Substitutions in a minibinder against a halobacterial output domain

The target was Halobacterial output domain-containing protein.

Target sequence: MAAPSKRSPDPDGDRPSKAIIAAIACHEGVDVTAVEPPAYDPLYSVVDPGALDEIFREHASPTTRVTLTYAGYEVIVFGDGRVEVTDPPTGETVARRFRD

Starting binder: HSVSKSASAEFKSKLYPLHLRVDVDEETGEIEATAKIFNKPITITVTKDDLDALKRIVLGLILTSGDENDEEYIEAKEEIDKLFEEVKKLLNQ

Predicted starting complex, target first:
Amino acid sequence: MAAPSKRSPDPDGDRPSKAIIAAIACHEGVDVTAVEPPAYDPLYSVVDPGALDEIFREHASPTTRVTLTYAGYEVIVFGDGRVEVTDPPTGETVARRFRD
Amino acid sequence: HSVSKSASAEFKSKLYPLHLRVDVDEETGEIEATAKIFNKPITITVTKDDLDALKRIVLGLILTSGDENDEEYIEAKEEIDKLFEEVKKLLNQ
């Protein structure tokens, strides 16, 4: 087995939307590819993803944030490049990063 | 001694059940928008540098929740454009 020594850049991994989907997949116990229509409404049904990317591009202020409800979860996107997704009934939170 | 400047702009469209509140902290330039359309709440905190992106998020809410071909959408867009011009004035542009 070859030992891959580099992490490929994932263009979708630099976006808040992919970090949100990854956190939801973690909560649901499914692969990220399973978090898609028709089982899940698309993210654009609750927020314009282009505008979200604009707000959180690499020079975003640390105070910048977006809070929304998506797929029954509370989602917070932070200007420092984190996403926190919380299951309201349990209070369990999954965190992901979309920017270092 | 404690000087905290906050200003708000708010409207409720007769054409869309949209309630949009924008609070501006004039000292820090922080903007907090709370939007609720068809019971889909979103809260957005940005700086003045992101005001155009904030407006696009708000406009996207009415597009994904309404009919983009209607005069209702056009009128709602005009109301939102007007609101964001007021926000620019509060930020001292």
């Amino acid at each position: 087995m070859a030992a891959p020594s580099k992490r490929s850049p994932d263009p979708d991994g630099d976006r808040p939307s992919k970090a949100i989907i990854a956190a939801i997949a973690c909560h649901e116990g499914v692969d990220v590819t399973a978090v898609e229509p028709p089982a899940y409404d698309p993210l654009y049904s609750v927020v314009d993803p282009g505008a979200l990317d604009e707000i959180f591009r690499e020079h975003a202020s640390p105070t910048t944030r977006v809070t929304l409800t998506y797929a029954g979860y509370e989602v917070i996107v932070f200007g420092d490049g984190r996403v926190e997704v919380t299951d309201p009934p349990t209070g369990e939170t999954v965190a992901r990063r979309f920017r270092d | 001694h404690s000087v905290s400047k906050s200003a708000s702009a708010e409207f409720k469209s007769k054409l869309y059940p949209l309630h949009l509140r924008v609070d501006v902290d004039e000292e820090t330039g922080e903007i907090e928008a709370t939007a609720k359309i068809f019971n889909k709440p979103i809260t957005i905190t940005v700086t003045k540098d992101d005001l155009d992106a904030l407006k696009r998020i708000v406009l996207g809410l009415i597009l994904t929740s309404g009919d983009e071909n209607d005069e209702e959408y056009i009128e709602a867009k005009e109301e939102i454009d007007k609101l964001f011009e007021e926000v620019k004035k509060l930020l001292n542009q």

All structures and binding effects described here were computed, not measured.

1. The first step, I42K, T43V and D50L, was predicted to impair binding severely, so the starting design remained the baseline. Binder Ile42, on strand 4, had rested against target Val66 and Leu68, Thr43 had made a backbone hydrogen bond with target Thr67, and loop residue Asp50 had met target Ile55. The variant had no reliable placement, possibly because lysine brought a charge into a nonpolar patch.

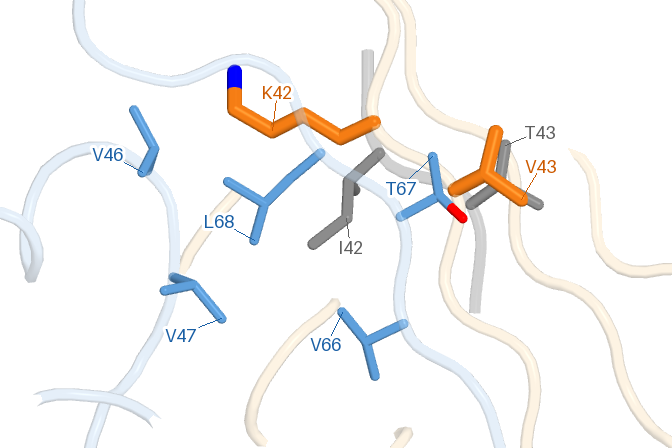
I42K and T43V near target Val66, Thr67 and Leu68, with old side chains in gray, new ones in orange and target residues in blue. The close-ups each come from a single predicted structure, whose polar contacts are dashed; the text counts only contacts that most of the models share.

2. With I42R, V46I, R56L and I57L, predicted binding was much weaker. Binder Val46 on strand 4 and Ile57 on helix 1 had both contacted target Ile55, while binder Arg56 had grazed the region around target Ala51. No dependable complex emerged. A charge at position 42 was again a suspect, as was the changed fit around target Ile55.

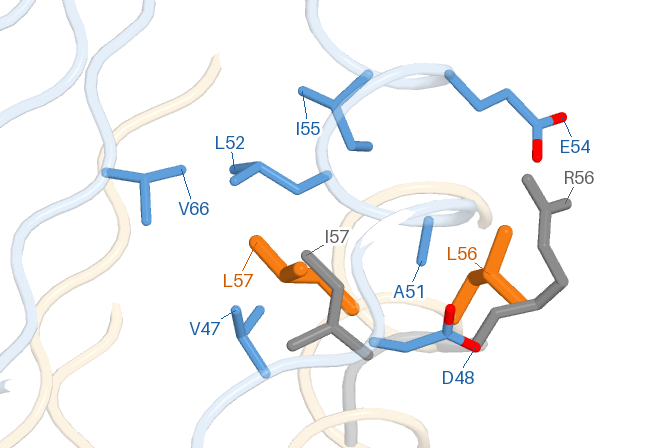
I57L and R56L beside target Asp48, Ala51, Glu54 and Ile55.

3. The combination of I42F, I44L and R56Y came out far behind in the prediction. Both binder isoleucines had lain against target Val66, and the variant's position was uncertain. Isoleucine branches at its beta carbon, a shape that suits strands, so replacing two may have unsettled the pairing with the target strand.

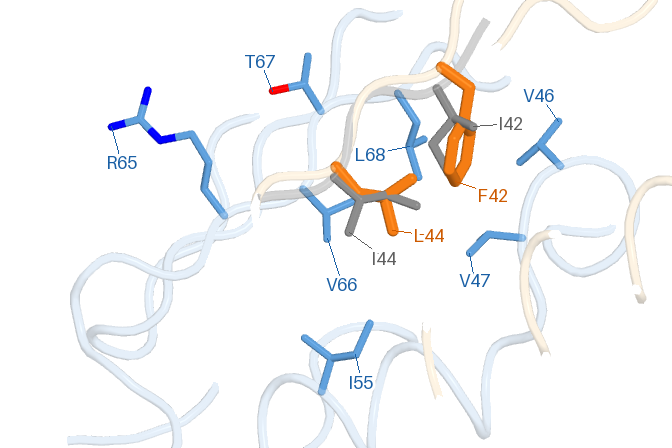
I42F and I44L facing target Val66 and Leu68.

4. Substitutions E30K, I42L, A53I and I57F were predicted to be deleterious. Binder Leu42 kept target Leu68 but lost Val66, and Lys30 on strand 3 gave up a faint contact with target Thr63. On the binder helix, Ile53 retained alanine's partners, Phe57 additionally reached target Val47 and Leu52, and Leu61 also met Val47. Binder Val46, however, lost target Ile55, suggesting that extra helix contacts came at the strand's expense.

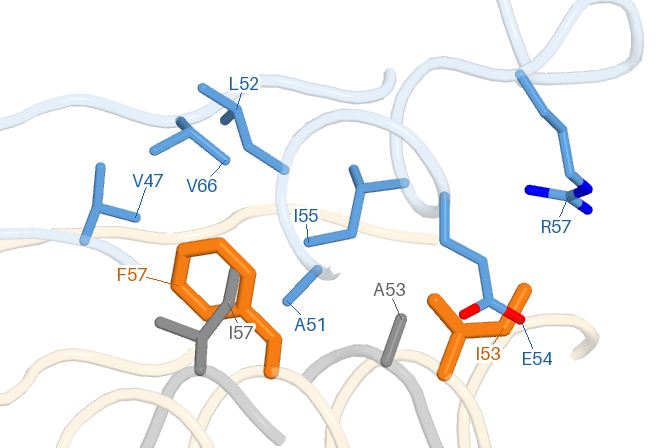
I57F and A53I with target Val47, Ala51, Leu52, Glu54 and Ile55.

5. After I44V, T45S, A53R and L54M, the modelled interaction got much weaker. Binder Thr45 had paired with the backbone of target Arg65, Ala53 had sat against target Glu54 and Ile55, and binder Leu54 had just reached Ile55. Without a trustworthy structure for the variant, the contacts could not identify the cause.

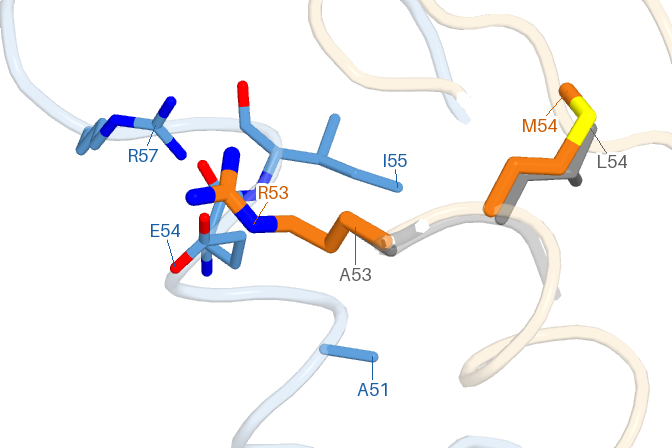
A53R and L54M, laid onto the earlier design's pose, near target Glu54 and Ile55.

6. The step combining I44V, D50K and A53L was predicted to improve binding and became the baseline. Binder Val44 kept target Val66, while Lys50 only skimmed target Glu54, Ile55 and Ala60. Binder Leu53 offered Glu54 and Ile55 more nonpolar surface than alanine had. Elsewhere, binder Glu30 gained a hydrogen bond to target Thr63, and binder Arg56 a salt bridge with target Asp48. Fuller packing and the removal of a negative charge near target Glu54 may both have helped.

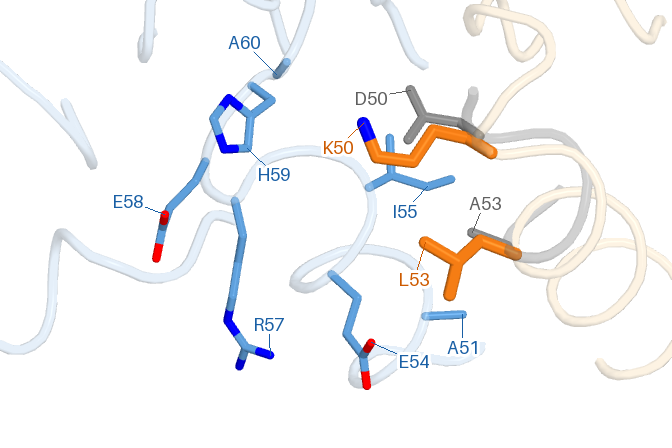
A53L and D50K alongside target Glu54, Ile55 and Ala60.

7. Together, I42F, T43I, V46F and I57L were predicted to be strongly deleterious. Binder Ile42 had contacted target Val66 and Leu68, and binder Val46 and Ile57 had shared target Ile55. The variant could not be placed with confidence. Two new rings on the pairing strand may have been too bulky.

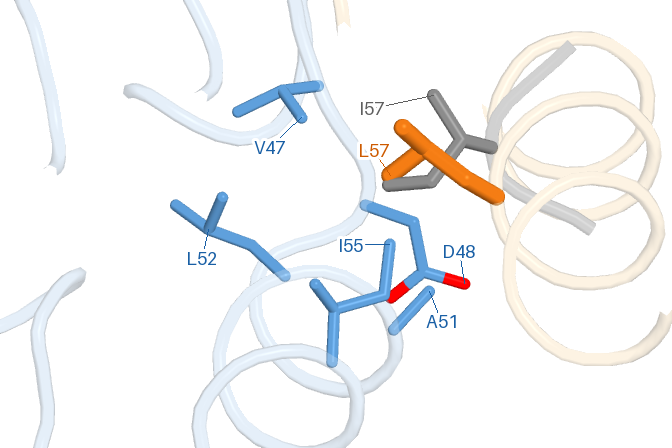
I57L among target Val47, Ala51 and Ile55.

8. Introducing E30P, I57E, L61R and T64K made predicted binding far weaker, and left no credible bound arrangement. Binder Ile57 had covered target Val47, Ala51 and Ile55, while binder Leu61 and Thr64 had lain by target Val46 and Ser45, respectively. Three new charges probably suited this largely nonpolar surface poorly. Proline also removed the side chain available to bond with target Thr63.

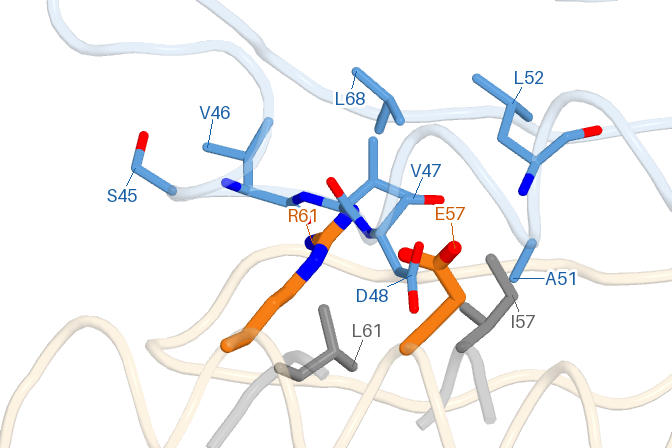
I57E and L61R, overlaid on the earlier design's pose, near target Val46, Val47 and Ala51.

9. The variant carrying I42W, K50M and L53W fell well behind in the prediction, and its binding mode was unresolved. Binder Ile42 had fitted against the target strand and Leu53 against the target helix, with Lys50 making only light contact. Tryptophans at both packed sites may have exceeded the available room.

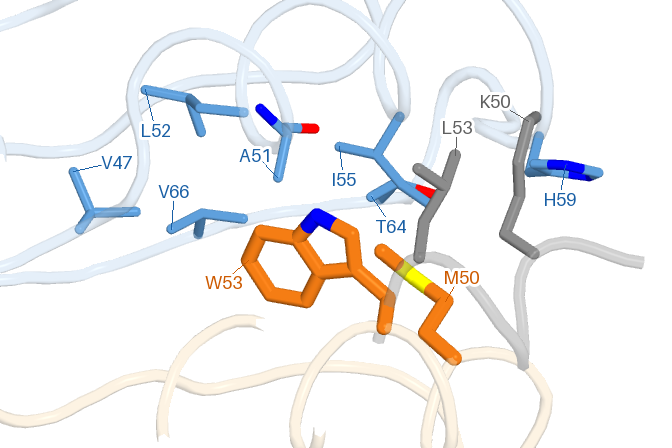
L53W and K50M with target Ala51, Ile55 and His59.

10. Substitutions V44A, V46P and R56K were predicted to impair binding greatly, with no convincing complex. Binder Val44 and Val46 had touched target Val66 and Ile55, respectively, and binder Arg56 had formed salt bridges with target Asp48 and Glu54. Lysine preserved the charge, making proline a likelier cause, since it lacks a backbone NH and tends to disrupt strands.

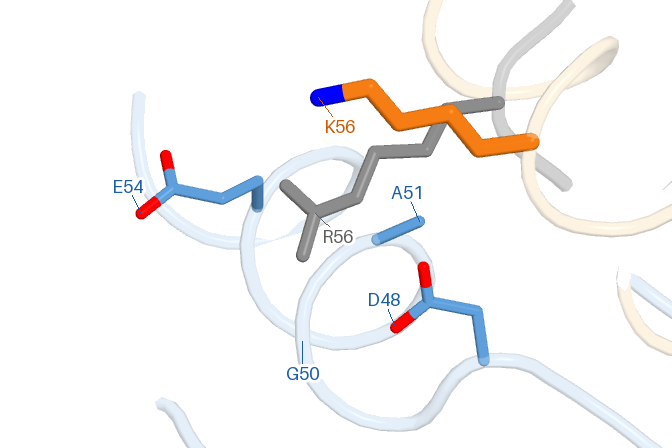
R56K near target Asp48, Ala51 and Glu54.

11. With K40V, I42L, T45W and R56L, the modelled interaction became far weaker. Binder Val40 stayed peripheral, and Trp45 kept the backbone bond to target Arg65 while adding packing there. However, binder Leu42 lost target Val66, Leu56 could not form arginine's salt bridges, and binder Ile57 parted from target Ile55. These losses on both strand and helix may have added up.

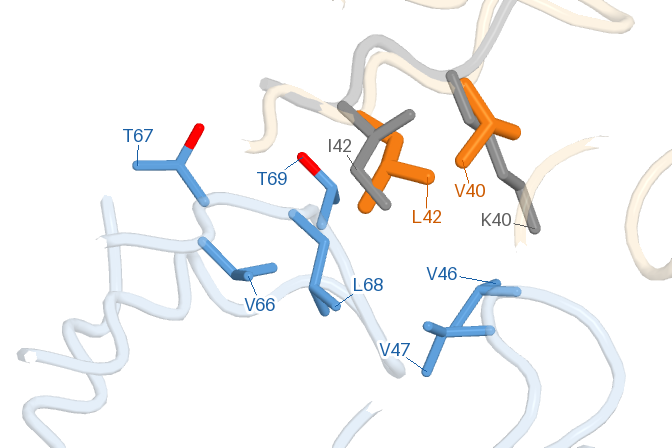
I42L and K40V beside target Val46, Val66, Leu68 and Thr69.

12. The set I42L, R56D and L61F was predicted to be neutral and was not carried forward. Binder Leu42 again lost target Val66, Asp56 gave up the bridges to target Asp48 and Glu54, and binder Ile57 lost target Val47. Binder Phe61, like leucine, only brushed target Val46. The contacts did not explain the even result, but the salt bridges appeared dispensable in this combination.

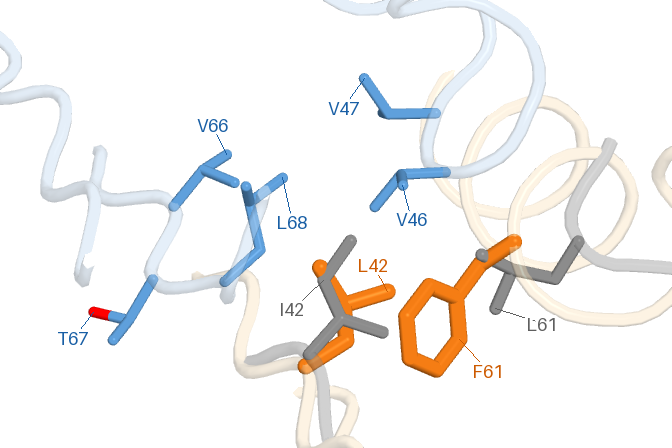
I42L and L61F near target Val46, Val47, Val66 and Leu68.

13. After K40I, T43A, V44A and L53F, predicted binding was about the same, and the baseline stood. Binder Ala43 kept the bond to target Thr67, as expected of a backbone interaction, while Ile40 made no lasting contact. Binder Phe53 added target Ala51, and Lys50 bonded to the backbone of target Glu54. These gains may have offset the loosening of binder positions 42 and 44 from target Val66, of Ile57 from target Ile55 and of Arg56 from target Glu54.

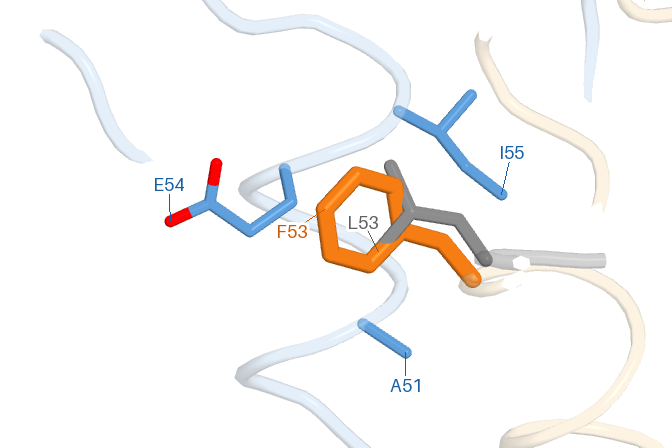
L53F beside target Ala51, Glu54 and Ile55.

14. Substitutions A9Y, P41S, T45I and L61F came out ahead in the prediction, and all entered the baseline. Binder Ile45 kept the backbone bond to target Arg65 and now also lay against that residue. A strand-favoring side chain beside arginine's aliphatic stem was a plausible source of the gain, though it was not tested alone. Binder Tyr9 on strand 1 had no stable target contact, Ser41 and Phe61 remained marginal, and Ile57 lost target Val47.

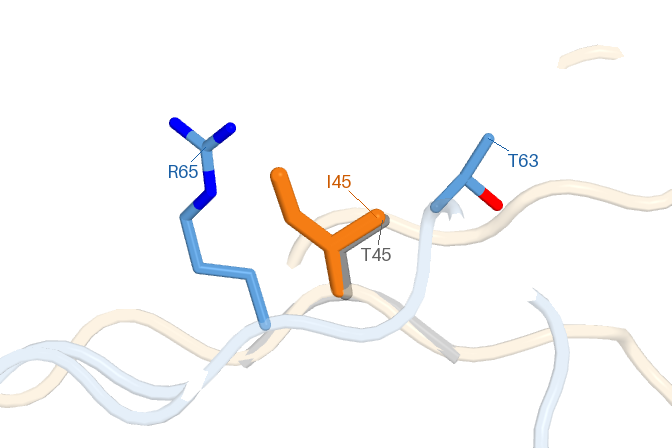
T45I next to target Thr63 and Arg65.

15. The step with I42V, V44I, I45F and F61Y was predicted to impair binding. The shorter binder Val42 kept target Leu68 but lost Val47 and Val66, while binder Ile44 still met Val66. Binder Phe45 added packing with target Thr63, and Tyr61 with target Val46. These apparently did not make up for the smaller residue 42 and for hydrogen bonds lost from binder Glu30 to target Thr63 and from binder Thr64 to target Ser45.

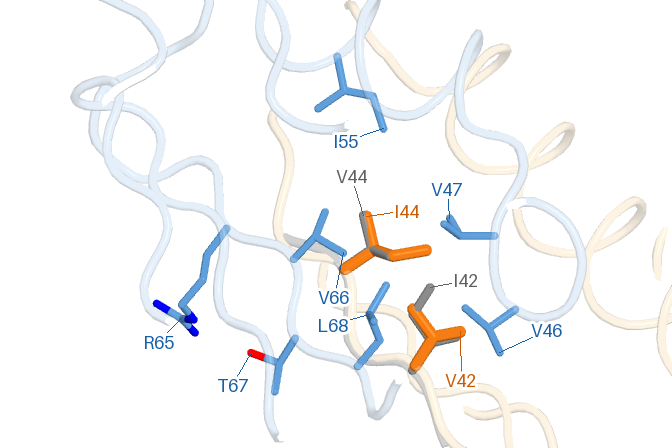
I42V and V44I facing target Val47, Val66 and Leu68.

16. Combining S41P, I42L, K50R and L53I left the modelled interaction essentially unchanged, and the baseline was kept. Binder Arg50 hydrogen-bonded to the backbone of target Ile55, Arg57 and Glu58, whereas Leu42 lost target Val47 and Val66. The two effects may have cancelled, since binder Pro41 and Ile53 kept their predecessors' contacts.

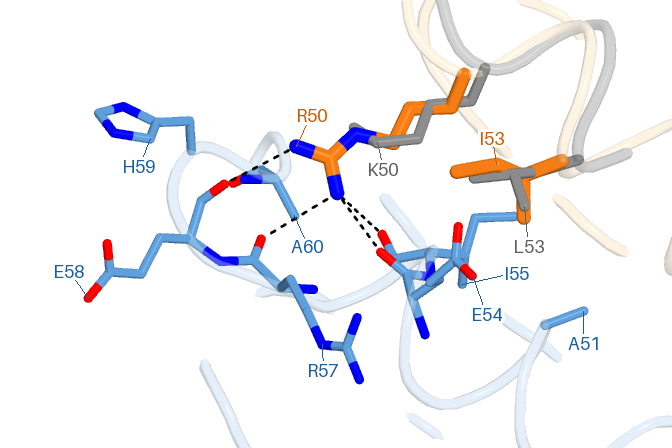
K50R and L53I with target Glu54, Ile55, Arg57 and Glu58.

17. Substitutions E30D, I42D, I45M and F61Q were predicted to be highly deleterious, and gave no well-defined complex. Binder Ile42 had nestled among target Val47, Val66 and Leu68, where burying an aspartate would probably be costly. The contacts of binder Glu30 with target Thr63 and of Ile45 with target Arg65 may also have suffered.

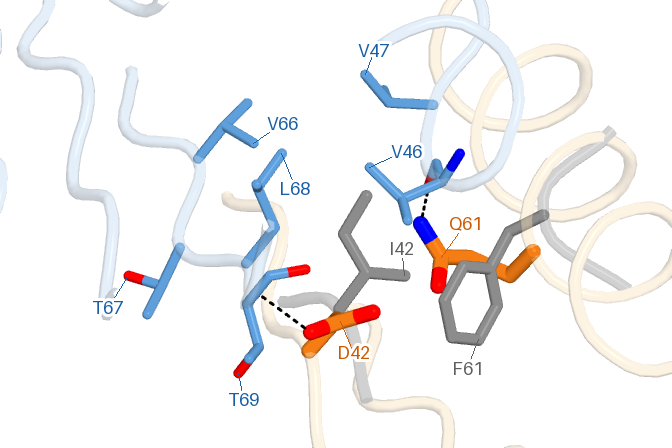
I42D and F61Q near target Val46, Val47, Val66 and Leu68.

18. With E30N, V46F, I57L and T64V, predicted binding was much weaker. Binder Asn30 lost the hydrogen bond to target Thr63, and Val64, lacking a hydroxyl, lost the one to the backbone of target Ser45. Binder Phe46 added target Thr64 and Leu57 kept isoleucine's partners, but Ile42 lost target Val47. The missing bonds and a shifted fit may have shared responsibility.

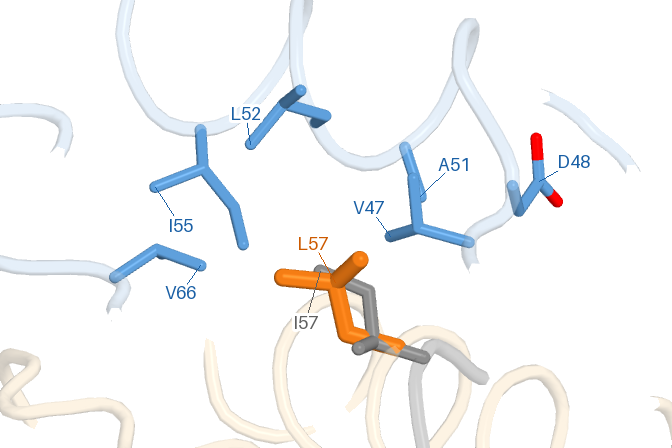
I57L beside target Val47, Ala51 and Ile55.

The best design came from step 14 and carried A9Y, P41S, I44V, T45I, D50K, A53L and L61F. It came out far ahead of the start in the prediction, with a confidently modelled interface.

Final binder: HSVSKSASYEFKSKLYPLHLRVDVDEETGEIEATAKIFNKSITVIVTKDKLDLLKRIVLGFILTSGDENDEEYIEAKEEIDKLFEEVKKLLNQ

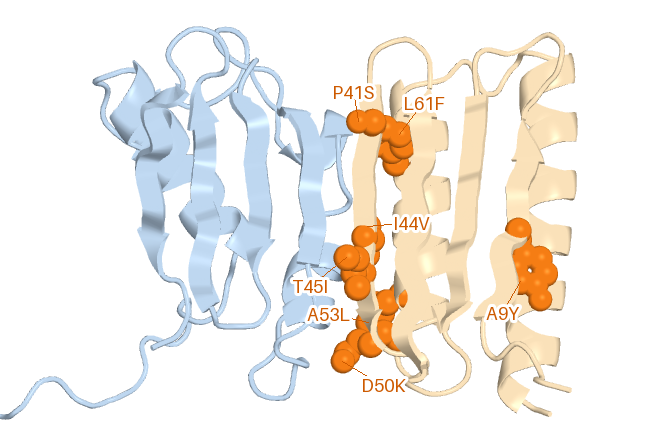
The whole final complex, with the target in pale blue, the binder in pale orange and side chains that differ from the start as orange spheres.

The predictions favored a binder strand paired through positions 43 and 45 with the backbone of target Thr67 and Arg65, and bearing beta-branched nonpolar side chains. Binder Ile42 lay among target Val47, Val66 and Leu68, while binder Val44, Ile45 and Val46 met target Val66, Arg65 and Ile55, respectively. On the binder helix, they favored Leu53 and Ile57 over target Ala51 and Ile55. Leucine at 42, and isoleucine or phenylalanine at 53, were tolerated in some combinations. Around this core, binder Glu30 and Thr64 supplied hydrogen bonds, and lysine or arginine suited position 50, while the Arg56 salt bridges seemed optional.

The predictions disfavored every variant with a charged or aromatic residue at binder position 42, and every variant that replaced binder Val46 or Ile57. Because substitutions always came in groups, these preferences were inferences from recurring patterns.